# Designing an antibody Fv against esterase TesA

Our target was esterase TesA from Gammaproteobacteria: MGDSLSAAYGIDVDQGWVAKLQQRITAAGHAYRVVNASISGETTGGALTRLENLLTQHTPAIVIIELGANDGLRGLALEHLRGNLAAIIETSRAHDAKVLLIPMRLPENYGQAFTQRFRAVYEDLAKEYALPASPFILQGFALNPRFIQEDGVHPKREAQALMLENIWPSLQPLL

We started from this Fv, its heavy (HC) and light (LC) chains each numbered sequentially: VH: EVQLVESGGGLVQPGGSLRLSCAASEFTISYKFFSWVRQAPGKGLEWVSVILHGDKTDYADSVKGRFTISRDSSKNTLYLQMNSLRAEDTAVYYCARIYRGYSLEYWGQGTLVTVSS VL: DIQMTQPPSPLFASVGDRVTITCRASQSIKNRLAWYQQKPGKAPKLLIYKASTLQSGVPSRFSGSGSETEFTLTISSLQPDDFATYYCQQGANGIATFGQGTKVEIK

Modelled complex:
């Protein structure tokens, strides 16, 4: 489950990192099918309202969460972000799914105190729930215009393989 | 070691009220899922109530409208407010943490509620 | 609503016996079934969740099998500590339903 970064905003969906994930899993000899339930602009609250139906419909073995940036960008209370992410984790595990939480980042111009508290939400949840360590999905190229679209926010087609490389080491032990 | 400890049980007359507490130690109750389960003397287990993410709660038909599950994260404590008690509510009441597969992974030791004239 | 049915109690057995306890759901619950052990005056203890997954710290002589509507708890070689009442439980969205329990008693 994710936002515009996983919904392949501004590129063909078959060129996105989630589509490349399916290819990587198949090439590694696993029989998993990847379901991309991401929505551009999605918040943790919006994702939580859809979660039960998606879990019932797809019965996933692993839920990958790439959410929370829109919560932060909209200035939603961090207590709600933390509560919604925790609820997604608890509900997913109640449905027998393993969970990978992808840490999200806000632009530094949102203020150091707020961006530090935002990062702490992910660190605290990963510790509390013993989740796999994962880097931020744009780690290493978030500020590089070679890999970022003209809006300064969304990754280009060329970034999609790098996004997968950031996530794959944390995902692979769960397969 | 994770522990759940129920308290607040006792003898009460029909139509009376009690509030049960479930104090958690070695983990926080925030965002986690919990149930109350009861067992009448010599009888089997009966689910009573659940609290899920946010404000979502649900109740067995036999207690709906009379019992209220809640939590206070600042006290790390779960509650069951029981009103309009009836003789058939006489039971040992357990709190339990819901986790993988909606199983009840951790149980408290229980607290006895006796509803009698 | 889903009903859970267990065989009548008691089930008499001797130490060393292979004991099987069945649980039947009134409709499919896939693999969302848990087994609990309860001794007199004690809280229930989780043995198995997800039909066949052994809870940490539970002896390997306990196993679970089945899916959909029919489930079995097996004790491969009954020990003195295993004389107790066993409950099956299904749960969806936090709403739980228990079987009536099956008491395993010494022959």
């Amino acid at each position: 489950m994710g936002d515009s970064l996983s919904a392949a905003y501004g590129i063909d969906v078959d060129q996105g990192w989630v589509a490349k994930l399916q290819q990587r899993i198949t090439a590694a000899g696993h029989a998993y099918r990847v379901v991309n339930a991401s929505i551009s602009g999605e918040t943790t609250g919006g994702a939580l309202t859809r979660l039960e139906n998606l879990l019932t419909q797809h019965t996933p073995a692993i839920v990958i969460i790439e959410l929370g940036a829109n919560d932060g960008l909209r200035g939603l209370a961090l207590e709600h972000l933390r509560g919604n992410l925790a609820a997604i984790i608890e509900t997913s595990r109640a449905h027998d799914a393993k969970v990978l939480l992808i840490p999200m980042r806000l632009p530094e111009n949102y203020g150091q105190a707020f961006t530090q508290r935002f990062r702490a939400v992910y660190e605290d949840l990963a510790k509390e729930y013993a989740l796999p360590a994962s880097p931020f999905i744009l780690q290493g190229f978030a500020l590089n215009p070679r890999f970022i679209q003209e809006d300064g926010v969304h990754p280009k087609r060329e970034a999609q393989a790098l996004m997968l490389e950031n996530i794959w080491p944390s995902l692979q032990p769960l397969l | 070691e994770v522990q759940l400890v129920e308290s607040g049980g006792g003898l009460v007359q029909p139509g009376g009220s009690l509030r049960l507490s479930c104090a958690a130690s070695e983990f926080t109750i925030s965002y986690k899922f919990f149930s109350w389960v009861r067992q009448a003397p010599g009888k089997g287990l009966e689910w009573v109530s659940v609290i899920l993410h946010g404000d979502k709660t649900d109740y067995a038909d036999s207690v709906k409208g009379r019992f209220t599950i809640s939590r206070d994260s600042s006290k790390n404590t779960l509650y069951l407010q029981m009103n309009s008690l009836r003789a058939e509510d006489t039971a040992v009441y357990y709190c339990a943490r819901i986790y993988r597969g909606y199983s009840l992974e951790y149980w408290g030791q229980g607290t006895l509620v006796t509803v009698s004239s | 609503d889903i009903q859970m049915t267990q065989p009548p109690s008691p089930l008499f057995a001797s130490v060393g016996d292979r004991v099987t306890i069945t649980c039947r759901a009134s409709q499919s619950i896939k693999n969302r079934l848990a087994w609990y052990q309860q001794k007199p005056g004690k809280a229930p203890k989780l043995l198995i969740y997800k039909a066949s997954t052994l809870q940490s710290g539970v002896p390997s002589r306990f196993s679970g099998s089945g899916s959909e509507t029919e489930f079995t708890l097996t004790i491969s070689s009954l020990q003195p500590d295993d004389f107790a009442t066993y409950y099956c439980q299904q749960g969806a969205n936090g709403i739980a339903t228990f079987g009536q329990g099956t008491k395993v008693e010494i022959k």

Every structure and binding effect you will meet here was computed, not measured.

## HC H53V + HC Y102F

This mutant was predicted to bind better than the starting design, and became the parent. In CDR-H2, the smaller valine held on to target L48 but gave up A87. In CDR-H3, phenylalanine lost the hydrogen bond to target H95, while keeping its packing on A94 and H95 and its backbone bond to A94. Nonpolar side chains may suit these helical surfaces, though we could not credit either mutation alone.

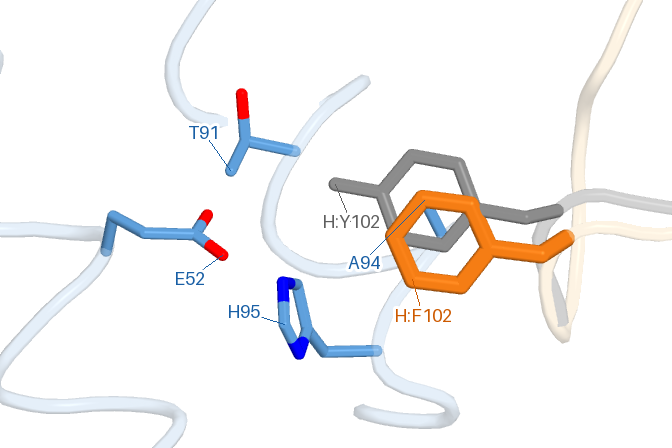
HC Y102F near target T91, A94 and H95, with the old side chain gray, the new one orange and target residues blue. Here and below, any dashes link polar atoms that lie close in one sampled model; a bond that most other predictions lack is treated as absent in the text.

## HC F33A + HC Y99W

This pair was predicted to make the binder far less potent, with no reliable bound structure. HC F33, in CDR-H1, had rested on target T91 and A94, while HC Y99, in CDR-H3, touched E90 and hydrogen-bonded to R93. Alanine may have left a gap, or tryptophan may have crowded its neighbors.

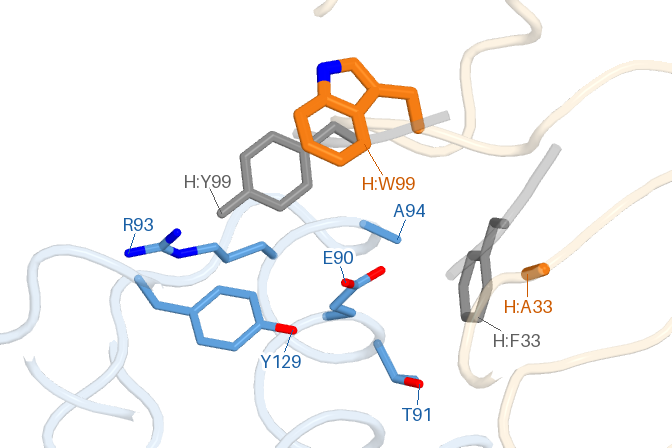
HC F33A + HC Y99W near target E90, T91, R93 and A94.

## LC Q55L

In the prediction, LC Q55L looked like a far worse binder than the parent and could not be placed with confidence. This CDR-L2 glutamine had no lasting contact with the target, so the contacts offered no explanation.

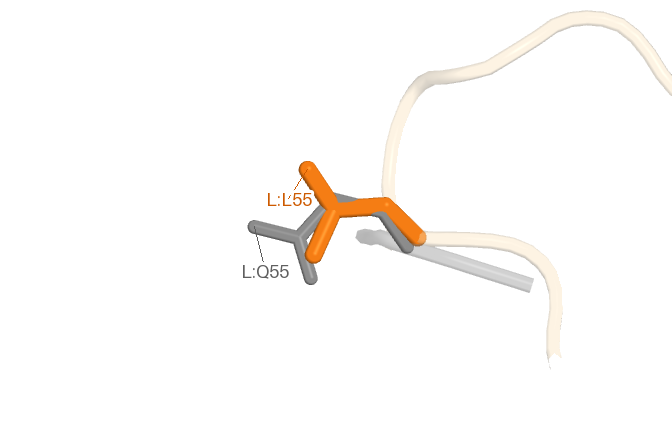
LC Q55L, with no target residue close enough to draw.

## HC F33L

With HC F33L alone, predicted affinity fell sharply, and the binding mode became uncertain. Leucine is hydrophobic too, but in this parent it perhaps could not replace the broad ring lying against target T91 and A94.

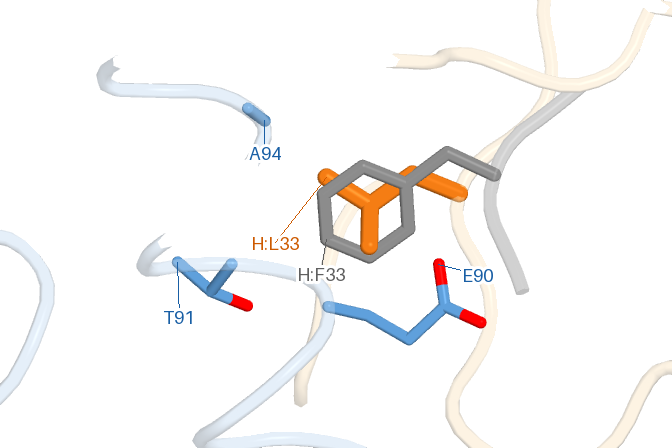
HC F33L near target E90, T91 and A94.

## HC K32H

Per the model, binding after HC K32H moved steeply downward, leaving no dependable complex. The CDR-H1 lysine had lain against target E90 and formed a salt bridge with E128. Histidine, shorter and mostly neutral, probably served these acidic residues poorly.

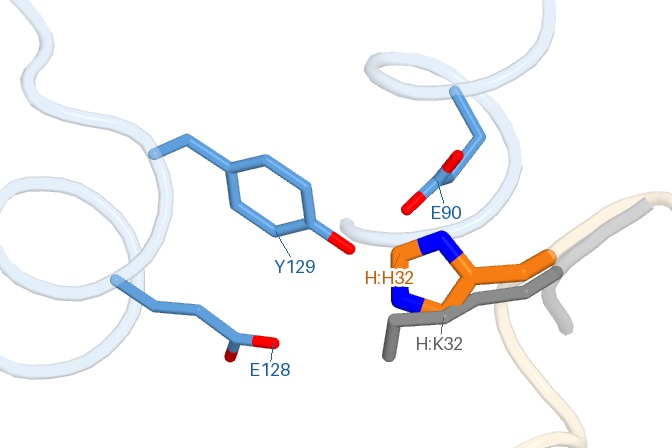
HC K32H laid onto the parent's pose, near target E90 and E128.

## HC K32R + HC V53I + HC F102Y

In this mutant, the modelled interaction was greatly weakened, and its geometry was unclear. The changes were conservative: arginine kept the charge that had faced target E128, isoleucine added a carbon where valine had met L48, and tyrosine restored the hydroxyl near H95. Extra bulk may have mattered, but we could not tell where.

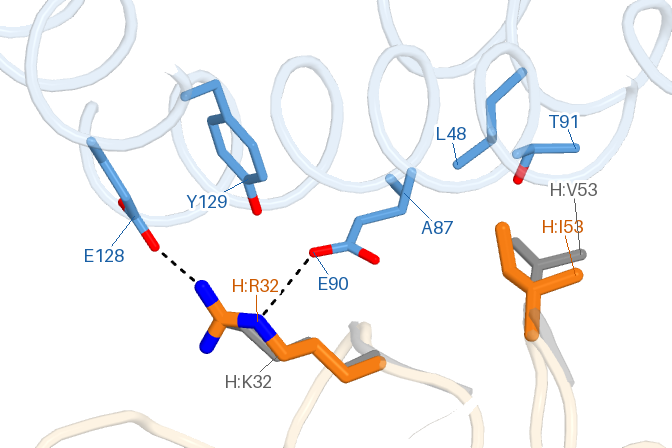
HC K32R + HC V53I near target L48, E90 and E128.

## HC Y31Q + HC Y99T + LC R32I

This mutant was predicted to be far less able to bind, and yielded no convincing pose. HC Y31, in CDR-H1, had covered target G83 and A87, small residues that leave room for a ring. Losing that ring, or the hold of HC Y99 on target E90 and R93, could have been costly. LC R32, in CDR-L1, had only grazed target D96.

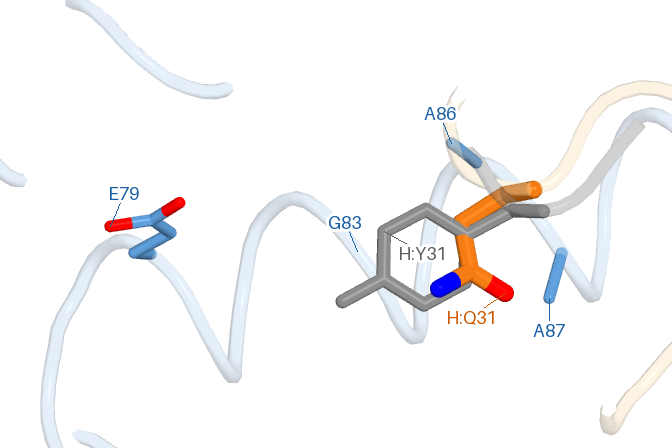
HC Y31Q near target G83, A86 and A87.

## HC F33Q + HC Y99K + LC K30H

These mutations were expected to render the binder much less potent, with no settled placement. Glutamine put a polar group where a ring had met target T91 and A94, and lysine brought positive charge toward R93. Either could have hurt. LC K30, in CDR-L1, had merely brushed target T59.

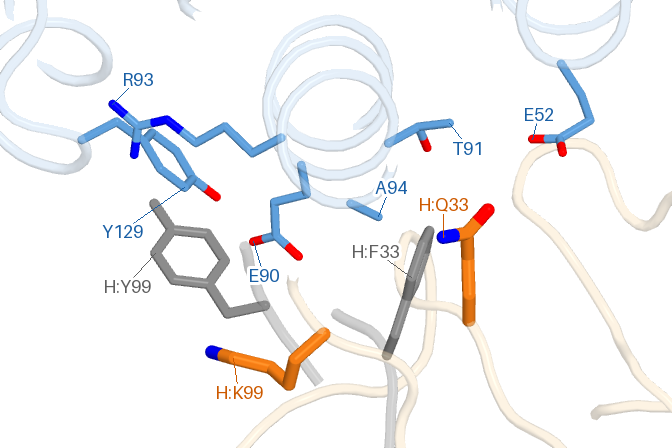
HC F33Q + HC Y99K near target E90, T91, R93 and A94.

## HC Y31E + LC K50G

This pair looked far worse than the parent in the model, which found no trustworthy complex. Glutamate replaced the ring over target G83 and A87, while glycine removed the CDR-L2 side chain touching D96. Both shifted the charge in the negative direction, plausibly a poor match for acidic residues such as target E79 and D96.

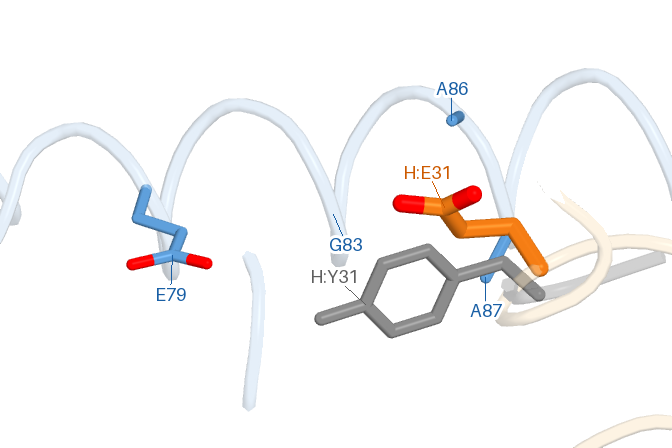
HC Y31E near target E79, G83 and A87.

## HC G101S

Through HC G101S, predicted affinity rose, giving us a new parent. This CDR-H3 glycine had used its backbone to hydrogen-bond with target R93, A94 and D96. Serine kept the bonds to A94 and D96, lost that to R93, and added a side-chain bond to D96. A small hydroxyl seemed well suited to this loop aspartate.

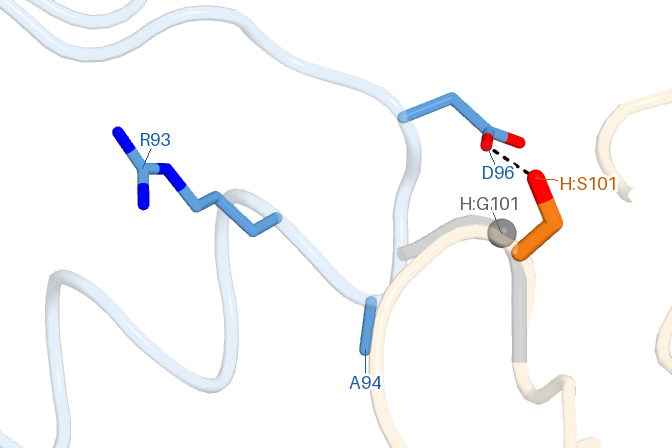
HC G101S near target R93, A94 and D96.

## HC F33L + HC G54L + LC R32K

Per the model, binding moved upward, and we carried all three mutations forward. In CDR-H2, HC L54 reached target L48 and T49, where glycine had made no stable contact, and HC V53 picked up A87. LC R32 had by now formed a salt bridge with target D96; lysine kept it, trading contacts with H95 for packing on D96.

HC L33 only skimmed target E90, T91 and A94, and HC Y99 let go of R93. Remember that HC F33L alone had fared badly. The new hydrophobic contact may have compensated, so the leucine's effect seemed to depend on its company.

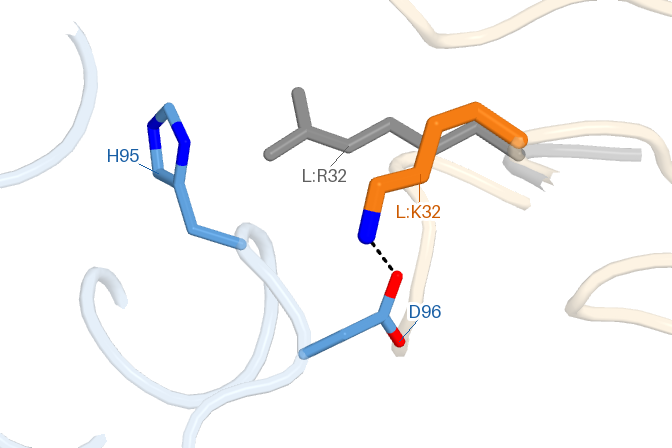
LC R32K near target H95 and D96.

## HC S101G

In this reversion, the predicted interaction was greatly weakened. Glycine retained the backbone bonds to target A94 and D96, but the side-chain bond to D96 vanished. That pointed again to the hydroxyl, though glycine's greater flexibility may also have counted.

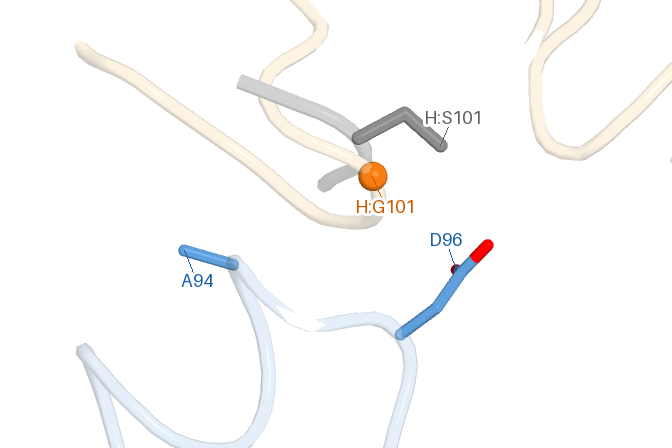
HC S101G near target A94 and D96.

## HC R100W + LC K50S

This mutant was predicted to bind better, and became the parent. HC R100, in CDR-H3, had pressed its positive charge close to target R93. Tryptophan removed that likely repulsion and spread across R93, D96, A97 and the strand residue K98.

LC S50 replaced packing on target D96 with a hydrogen bond, and LC N31 added another. HC L33 settled against target E90, while HC S101 swapped its backbone bond to D96 for one to R93. Either mutation could have contributed.

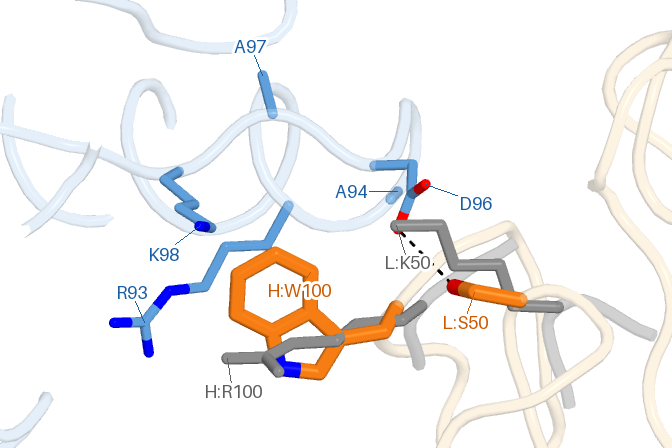
HC R100W + LC K50S near target R93, D96, A97 and K98.

## HC W100Q

HC W100Q was predicted to leave the binder far less potent. Glutamine touched only target R93, and LC K32 stopped packing against D96. Since glutamine is also uncharged, avoiding repulsion was apparently not enough; the broad ring itself seemed to matter.

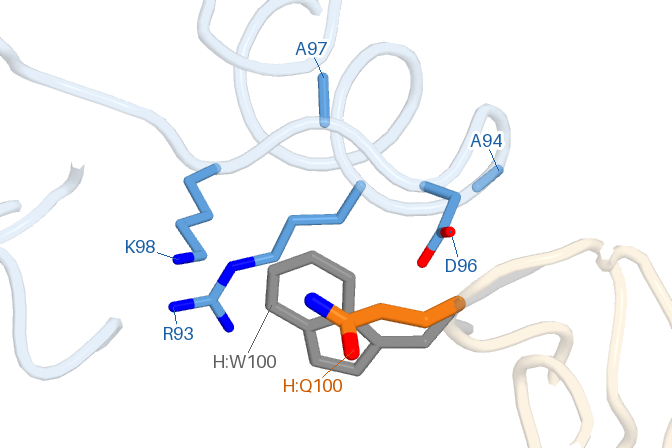
HC W100Q near target R93, D96, A97 and K98.

## HC V53Y + HC L54F + LC K30T

By prediction, this mutant looked like a worse binder than the parent. HC Y53 kept target L48 but exchanged A87 for T91, and HC F54 met L48 and T49 just as leucine had. LC T30 lost the faint contact with target T59. The rings may have fitted less well, though these contacts did not settle the cause.

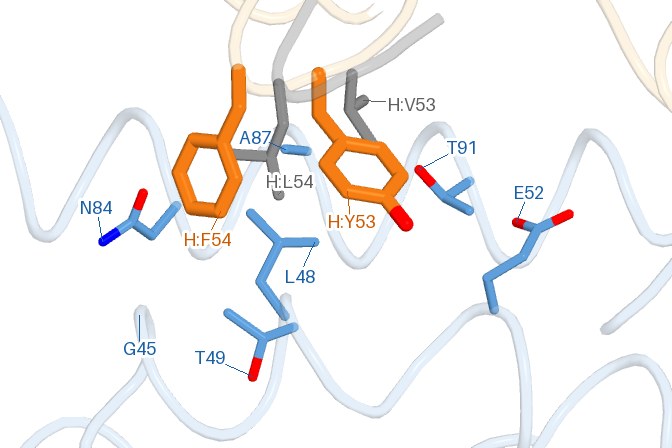
HC V53Y + HC L54F near target L48, T49, A87 and T91.

## What this target wanted

The best design carried HC F33L + H53V + G54L + R100W + G101S + Y102F and LC R32K + K50S. It had a confidently modelled interface and was predicted to bind far better than the start.

Its sequence was: VH: EVQLVESGGGLVQPGGSLRLSCAASEFTISYKLFSWVRQAPGKGLEWVSVILVLDKTDYADSVKGRFTISRDSSKNTLYLQMNSLRAEDTAVYYCARIYWSFSLEYWGQGTLVTVSS VL: DIQMTQPPSPLFASVGDRVTITCRASQSIKNKLAWYQQKPGKAPKLLIYSASTLQSGVPSRFSGSGSETEFTLTISSLQPDDFATYYCQQGANGIATFGQGTKVEIK

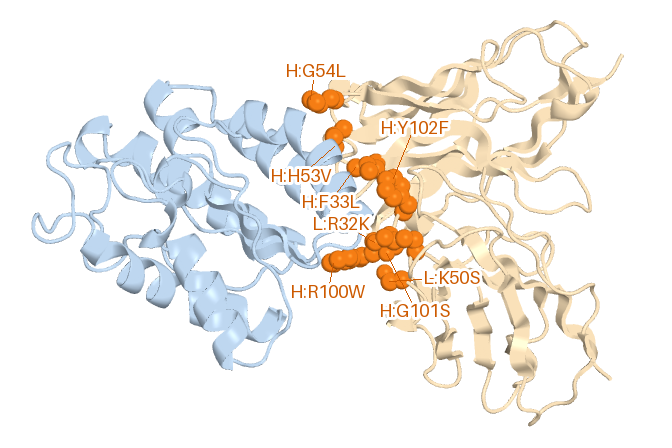
The final complex, with the target pale blue, the binder pale orange and changed side chains as orange spheres.

So what did the predictions favor? The clearest preferences were a small hydroxyl at HC 101 for target D96, and a broad aromatic at HC 100 spanning R93 to K98. LC N31, K32 and S50 completed the polar cluster around target D96.

On the helices, the favored design placed aliphatic HC V53 and L54 against target L48, and the rings of HC Y31, Y99 and F102 on G83/A87, R93 and A94/H95, respectively. Positively charged HC K32 and R97 met target E90, the latter through a salt bridge.

The predictions argued against glycine at HC 101, glutamine at HC 100, histidine at HC 32, leucine at LC 55, and shrinking HC F33 on its own. More tentatively, since these changes came in groups, they discouraged replacing HC Y31 or Y99, or putting aromatic rings at HC 53 and 54.